User: The target is a helix-turn-helix domain-containing protein from the Terrabacteria group: MTQAPSSSEELLQVLNALASPHRLRIIAALAGSRVYVSQLARQLQMNRPLLYMHLQRLEAAGLVTGTLETTRDGSSVKYFELVPFVLSLTPEAITEAMRSPQSEQVETGGAGTGGPQSGGSGEDKS

The starting minibinder is: SEAEEKRELRRIFRELDEYAEAQGMERGPASPEEFKRLVREFLAGYDVERIKRLLRKFESDDDMKSFLPLIEMVEQ

Modelled complex:
């Protein structure tokens, strides 16, 4: 089964990921440099399981990426960093996203690039 | 009382945080599935439906309402 991603689906996925004060604070904390998960939890004074959930939602939307590193003692640590992004949100941009062939309409037959699937499992309205 | 219920919830989520640290989550879970399993294992010792009802009761408290999606995520 091929579920072609659409511009409107991609836009909604990013908007849903940004619609949380916690996730906006995480983005702000990552703006200067990569941050290890333990440091991020401390800086934000955030429950670690809650932080991990938010990081997964941001990563699924393509806004952050996690990297697993092996330390000198052979153990693993994970850090996160922003994926560079720009979001221009205007009525014109929204209108264009809703008219894109990749938005399930057939006006131009979906000739454009398929974006990533919005997390159909994206699910949580935090 | 409501004050006792809020203290109970804060204690439970503090214990969840300590459990996560003990399981190595401070370094990051290896996968989303591993993360869900660890949280579900912690919650197995609790009346999850009661915790969810209490979280909904206190949804005006920004910290309390933040945990409801976490619990619902591992159930789904």
């Amino acid at each position: 089964m091929t579920q072609a991603p659409s511009s409107s689906e991609e836009l909604l996925q990013v908007l849903n990921a940004l619609a949380s004060p916690h996730r906006l604070r995480i983005i702000a904390a990552l703006a200067g440099s990569r941050v290890y998960v333990s440091q991020l939890a401390r800086q934000l004074q955030m429950n670690r399981p809650l932080l991990y959930m938010h990081l997964q939602r941001l990563e699924a939307a393509g806004l952050v990426t996690g990297t697993l590193e092996t330390t000198r003692d052979g153990s693993s640590v994970k850090y996160f960093e922003l994926v560079p992004f720009v979001l221009s949100l205007t009525p014109e941009a929204i209108t264009e996203a809703m008219r894109s062939p990749q938005s399930e309409q057939v006006e131009t037959g979906g000739a454009g690039t398929g974006g990533p699937q919005s997390g159909g499992s994206g699910e949580d309205k935090s | 009382s409501e004050a006792e219920e809020k203290r109970e919830l804060r204690r439970i989520f503090r214990e969840l945080d300590e459990y996560a640290e003990a399981q190595g989550m401070e370094r990051g879970p290896a996968s989303p599935e591993e993360f869900k399993r660890l949280v579900r294992e912690f919650l197995a010792g609790y009346d999850v439906e009661r915790i969810k009802r209490l979280l909904r009761k206190f949804e005006s408290d920004d910290d309390m309402k933040s945990f409801l999606p976490l619990i619902e995520m591992v159930e789904q």

Where do they meet?

Expert: The site centres on the target's Asn47 and the helix carrying Arg48, Pro49, Leu50, Tyr52 and Met53, flanked by its His22 and a strand from Ser75 to Lys78. The binder covers it with helices 1, 2 and 4 and the loop after helix 1. All structures and binding effects here are computed, not measured.

User: What does the binder swap Met73→Thr do?

Expert: Met73, in helix 4, only grazes target Met53. Predicted binding is essentially unchanged. Threonine hydrogen-bonds to target Arg57, perhaps gaining little over bonding to water. The start remains the incumbent, the best design so far, on which each candidate is built.

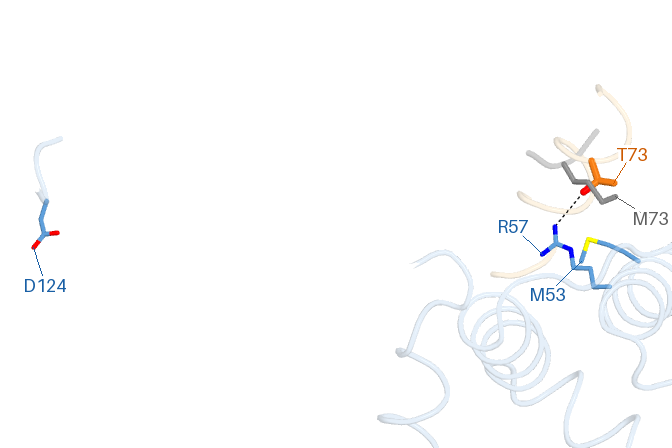
Met73→Thr near target Met53 and Arg57, with the old side chain gray, the new one orange and target residues blue. The close-ups each come from a single predicted structure, whose polar contacts are dashed; the text counts only contacts that most of the models share.

User: And Phe13→Leu/Asp62→Glu?

Expert: Phe13, in helix 1, makes a backbone hydrogen bond to target Asn47; Asp62, in helix 4, has no steady partner. This candidate is predicted to bind better and becomes the incumbent. Leu13 keeps the bond and meets target Leu50, while Glu62 reaches target Pro21 and His22. Binder Asp63 also displaces Phe67 as a packing partner of target Leu50. Better fit and longer reach may both contribute.

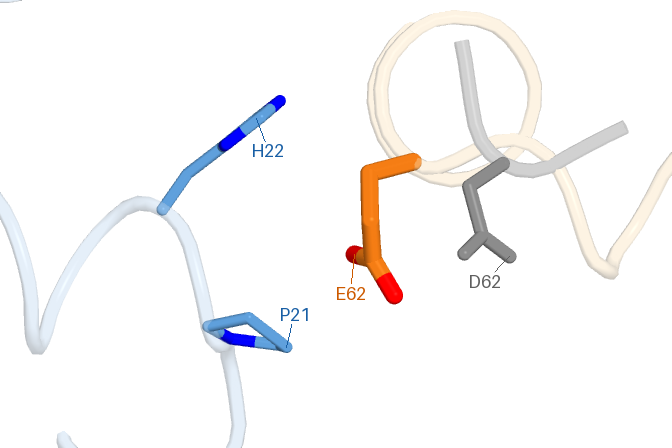
Asp62→Glu beside target Pro21 and His22.

User: What about Leu13→Phe/Glu21→Asp?

Expert: In helix 1, Leu13 touches target Asn47 and Leu50, and Glu21 forms a salt bridge with target Arg48. The modelled interaction gets weaker, so the incumbent stays. Asp21 keeps the bridge, but Phe13 and binder Asp63 lack packing against target Leu50, a plausible cause, though neither swap is isolated.

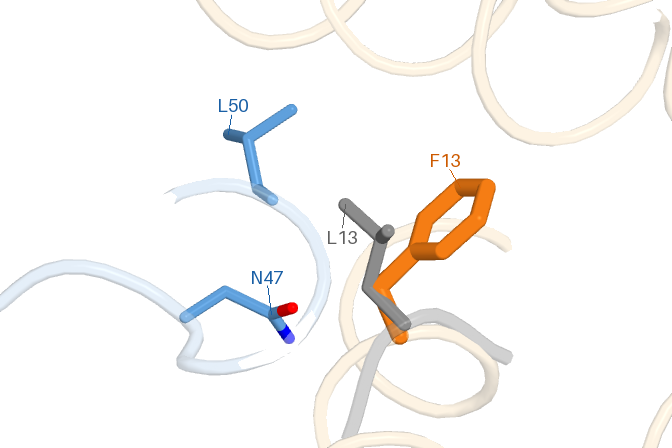
Leu13→Phe beside target Asn47 and Leu50.

User: How does Leu70→Phe fare?

Expert: Leu70, in helix 4, nestles against target Pro49, Leu50 and Met53. The swap is expected to reduce affinity and is dropped. Of those partners, phenylalanine retains only Met53, suggesting that a flat ring fits this hydrophobic patch less well than branched leucine.

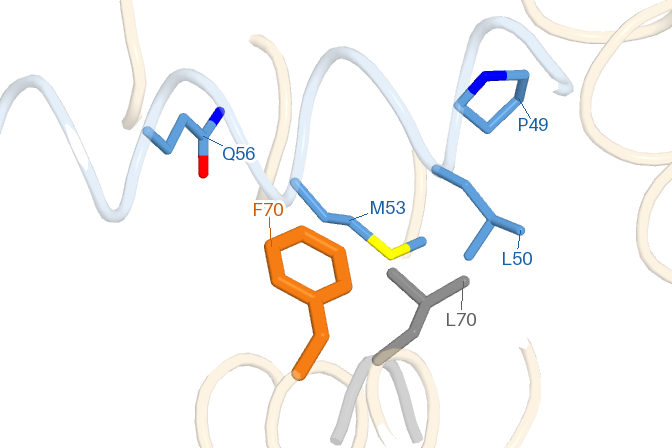
Leu70→Phe near target Pro49, Leu50 and Met53.

User: What happens with Asp63→Met/Ser66→Met?

Expert: Both helix 4 residues touch target Leu50, with Asp63 hydrogen-bonding to target His22 and Ser66 to target His54. The predicted loss is large, and neither swap is kept. Met63 still touches Leu50, and Met66 meets target Met53, His54 and Arg57, but this packing apparently cannot replace the bonds to the histidines.

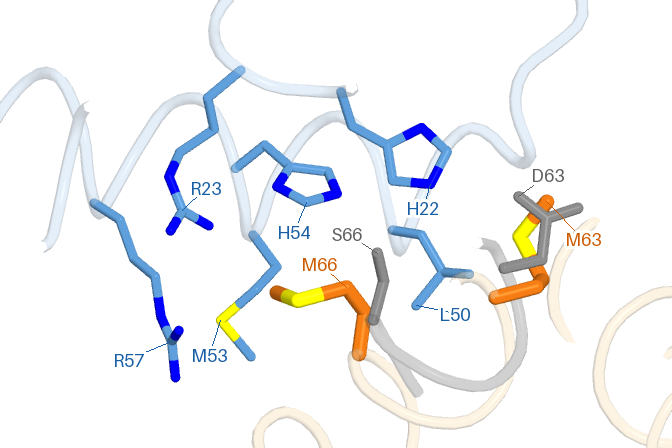
Asp63→Met/Ser66→Met near target His22, Leu50, Met53 and His54.

User: And Asp17→Thr?

Expert: Asp17, in helix 1, touches target Asn47 and engages target Arg48 through a salt bridge and a hydrogen bond to its backbone. Predicted binding is reduced, so aspartate stays. Threonine bonds to Asn47 and touches target Pro49, but losing the charge pairing probably costs more.

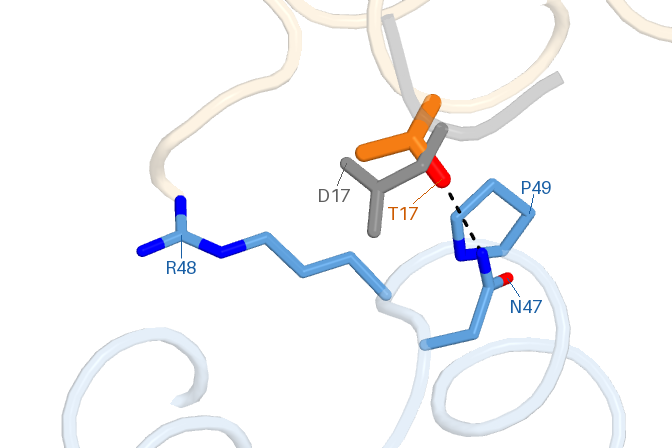
Asp17→Thr beside target Asn47, Arg48 and Pro49.

User: What comes of Ala20→Leu/Ser60→Gly?

Expert: Ala20, in helix 1, rests on target Pro49, while the loop residue Ser60 has no lasting target contact. Expected affinity is about level, and the incumbent stands. Leu20 also reaches target Tyr52, and Gly60 stays unengaged. The contacts do not explain why the extra packing brings no benefit.

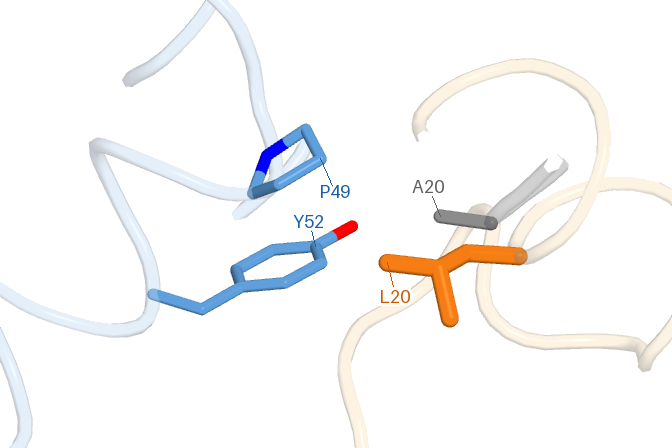
Ala20→Leu beside target Pro49 and Tyr52.

User: How about Glu26→Gln/Phe67→Asp?

Expert: Glu26, in the loop, brushes target Ser38, Arg48 and Tyr52; Phe67, in helix 4, skims target Leu50. The candidate is predicted to bind far worse and is set aside. No reliable arrangement emerges, so new contacts are unknown. Replacing an aromatic ring with a charge may disturb the binder's own packing, but either swap could be responsible.

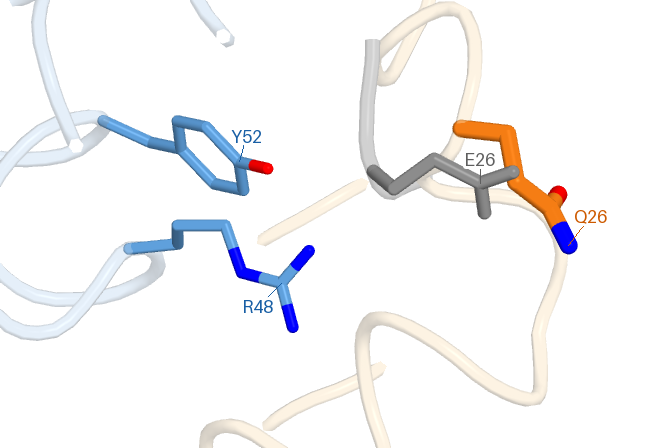
Glu26→Gln laid onto the incumbent's pose, near target Arg48 and Tyr52.

User: What does Glu2→Asp do?

Expert: Glu2, at the start of helix 1, makes no steady target contact. Predicted binding stays about the same, and the swap is not adopted. Aspartate finds no partner either, presumably being too far away.

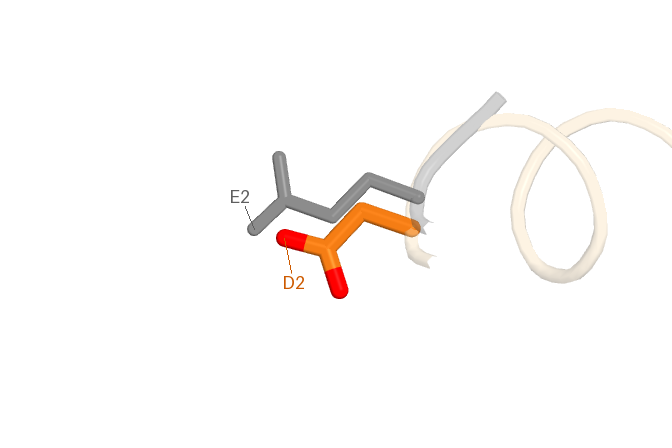
Glu2→Asp, with no target residue close enough to draw.

User: And Leu16→Val/Pro29→Arg?

Expert: Leu16, in helix 1, lies against target Pro49, and the loop's Pro29 against target Tyr52. The modelled interaction gets much weaker, leaving the incumbent in place. The binder cannot be positioned with confidence. Shorter valine may fall short of Pro49, or arginine may unsettle the loop.

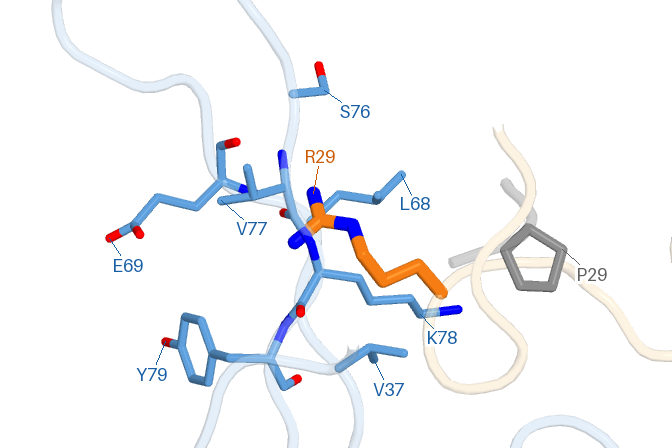
Pro29→Arg laid onto the incumbent's pose, near target Val37, Leu68 and Lys78.

User: What about Glu26→Trp/Pro29→Lys?

Expert: In the loop, Glu26 lightly touches target Ser38, Arg48 and Tyr52, and Pro29 leans on that tyrosine. Predicted binding is improved, making this the incumbent. Trp26 spreads over target Val37, Arg48, Pro49 and Tyr52, Lys29 meets target Leu68, and binder Ala30 gains a backbone hydrogen bond to Tyr52. The broad indole ring plausibly covers an underused surface, though the swaps cannot be credited separately.

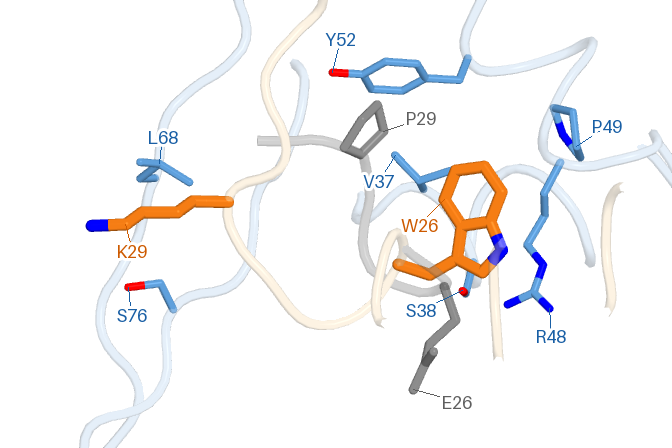
Glu26→Trp/Pro29→Lys near target Val37, Arg48, Pro49, Tyr52 and Leu68.

User: How does Ser66→Tyr/Pro69→Asp compare?

Expert: In helix 4, Ser66 touches target Leu50 and bonds to target His54, while Pro69 contacts target Arg57. The result is a predicted loss, and both swaps are dropped. Yet Tyr66 bonds to target Ser20 and packs widely, and Asp69 touches target Met53 and forms a salt bridge with Arg57. Crowding or the missing His54 bond may outweigh these additions.

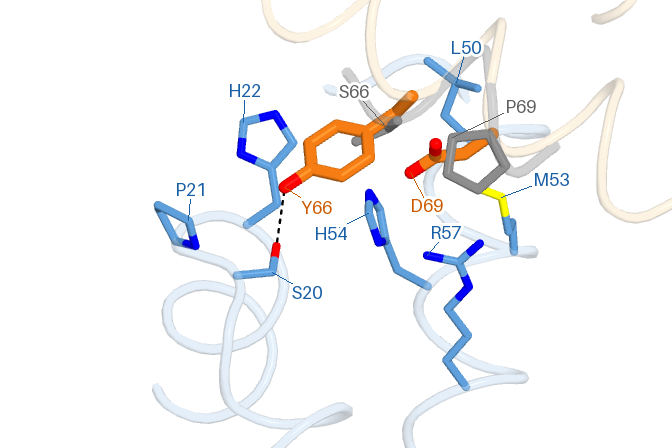
Ser66→Tyr/Pro69→Asp near target Ser20, Met53, His54 and Arg57.

User: And Trp26→Gln/Glu62→His?

Expert: Trp26 covers target Val37, Arg48, Pro49 and Tyr52, and Glu62 sits against target Pro21 and His22. The pair is expected to reduce affinity sharply and is not kept. There is no trustworthy complex to inspect. Removing the loop's aromatic cover is a likely cost, and histidine may add to it.

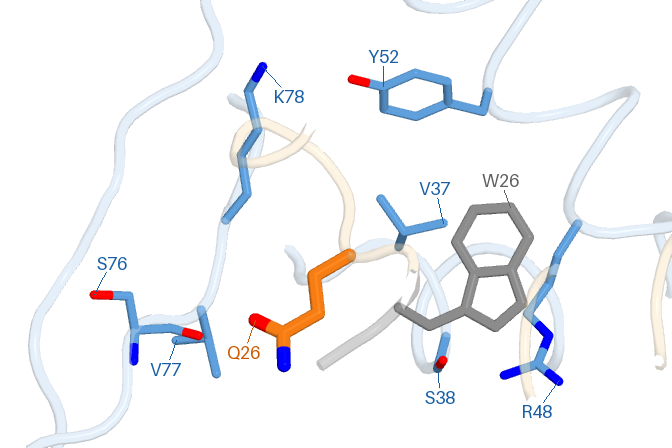
Trp26→Gln laid onto the incumbent's pose, near target Val37, Arg48 and Tyr52.

User: What happens with Arg27→Met/Phe67→Trp?

Expert: The loop's Arg27 just reaches target Ser76, and Phe67 has only glancing contact with target Leu50. Predicted binding is greatly reduced, so the incumbent holds. The binder's placement becomes uncertain, which such faint contacts do not explain. One or both residues may support the binder's own shape.

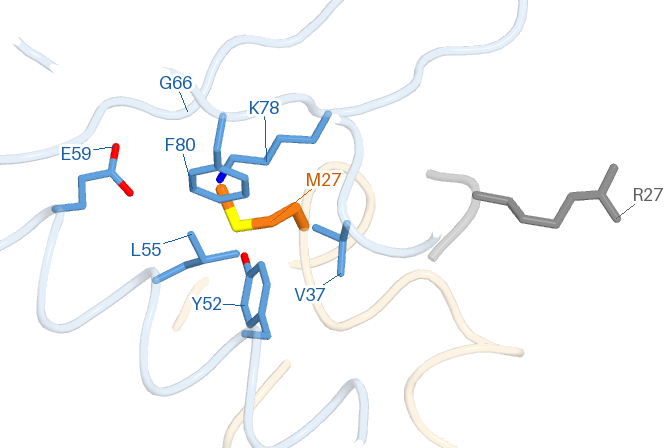
Arg27→Met laid onto the incumbent's pose, near target Val37, Tyr52 and Lys78.

User: How about Leu13→Ser/Asp63→Arg?

Expert: Leu13 contacts target Asn47 and Leu50; Asp63 touches the same leucine and bonds to target His22. This candidate is predicted to bind much worse and is discarded. It yields no dependable binding geometry. Serine probably gives up hydrophobic packing, while arginine reverses a charge and removes a hydrogen-bond acceptor.

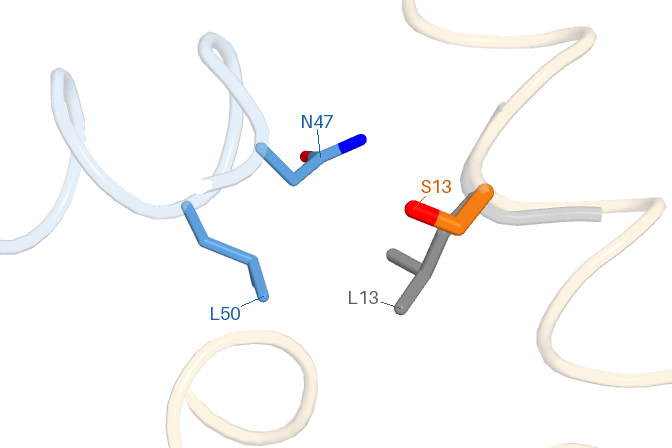
Leu13→Ser laid onto the incumbent's pose, near target Asn47 and Leu50.

User: What does Pro69→Glu do?

Expert: Pro69, in helix 4, rests against target Arg57. The swap is expected to enhance affinity and joins the incumbent. Glu69 forms a salt bridge with target Arg23 and, along with binder Met73, packs against target Met53, although binder Asp63 leaves target Leu50. Glutamate's length probably reaches a partner that aspartate misses, and replacing proline may steady the helix.

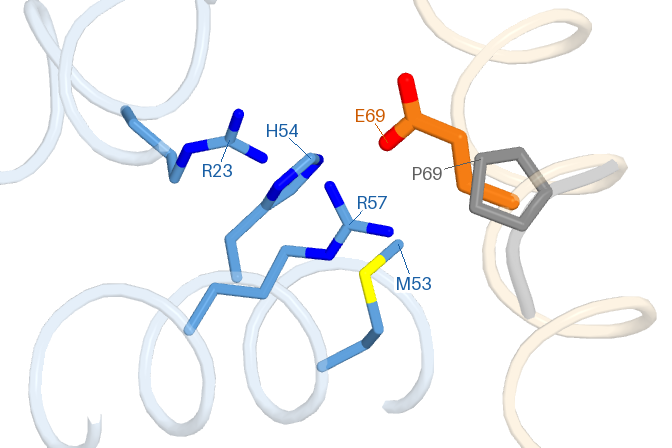
Pro69→Glu near target Arg23, Met53 and Arg57.

User: Which design comes out best overall?

Expert: The one carrying Phe13→Leu/Glu26→Trp/Pro29→Lys/Asp62→Glu/Pro69→Glu has a confidently modelled interface and is predicted to bind far better than the start: SEAEEKRELRRILRELDEYAEAQGMWRGKASPEEFKRLVREFLAGYDVERIKRLLRKFESDEDMKSFLELIEMVEQ

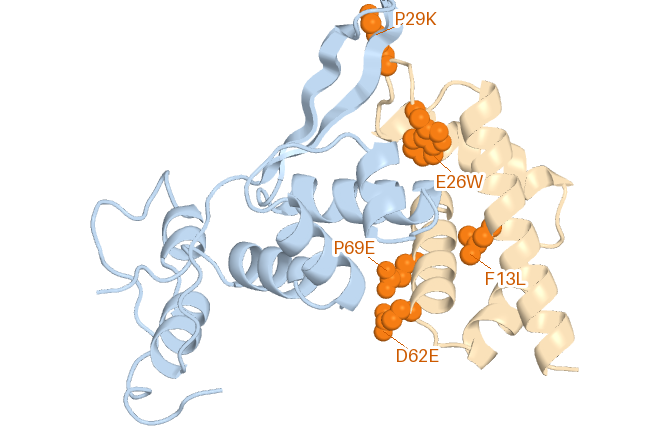
The whole complex, with the target pale blue, the binder pale orange and side chains that differ from the start as orange spheres.

User: What does this target want from a binder?

Expert: The predictions favor a well-fitted hydrophobic centre. Binder Leu13, Leu16, Phe35, Leu70 and Met73 cover target Pro49, Leu50, Tyr52 and Met53, and a broad aromatic side chain at binder position 26 extends the cover to target Val37.

Around that centre they favor polar partners: acidic binder residues at 17 and 21 for target Arg48, glutamate at 69 for target Arg23, glutamate at 62 and aspartate at 63 beside target His22, and a small hydrogen-bonding serine at 66 for target His54.

They argue against phenylalanine at binder position 70 and trading the charge at 17 for threonine. Less certainly, since those swaps come in pairs, they disfavor bulk at 66 and replacing Leu13, Trp26, Asp63 or Phe67. Added contacts do not guarantee a predicted gain, especially when they cost an existing hydrogen bond or salt bridge.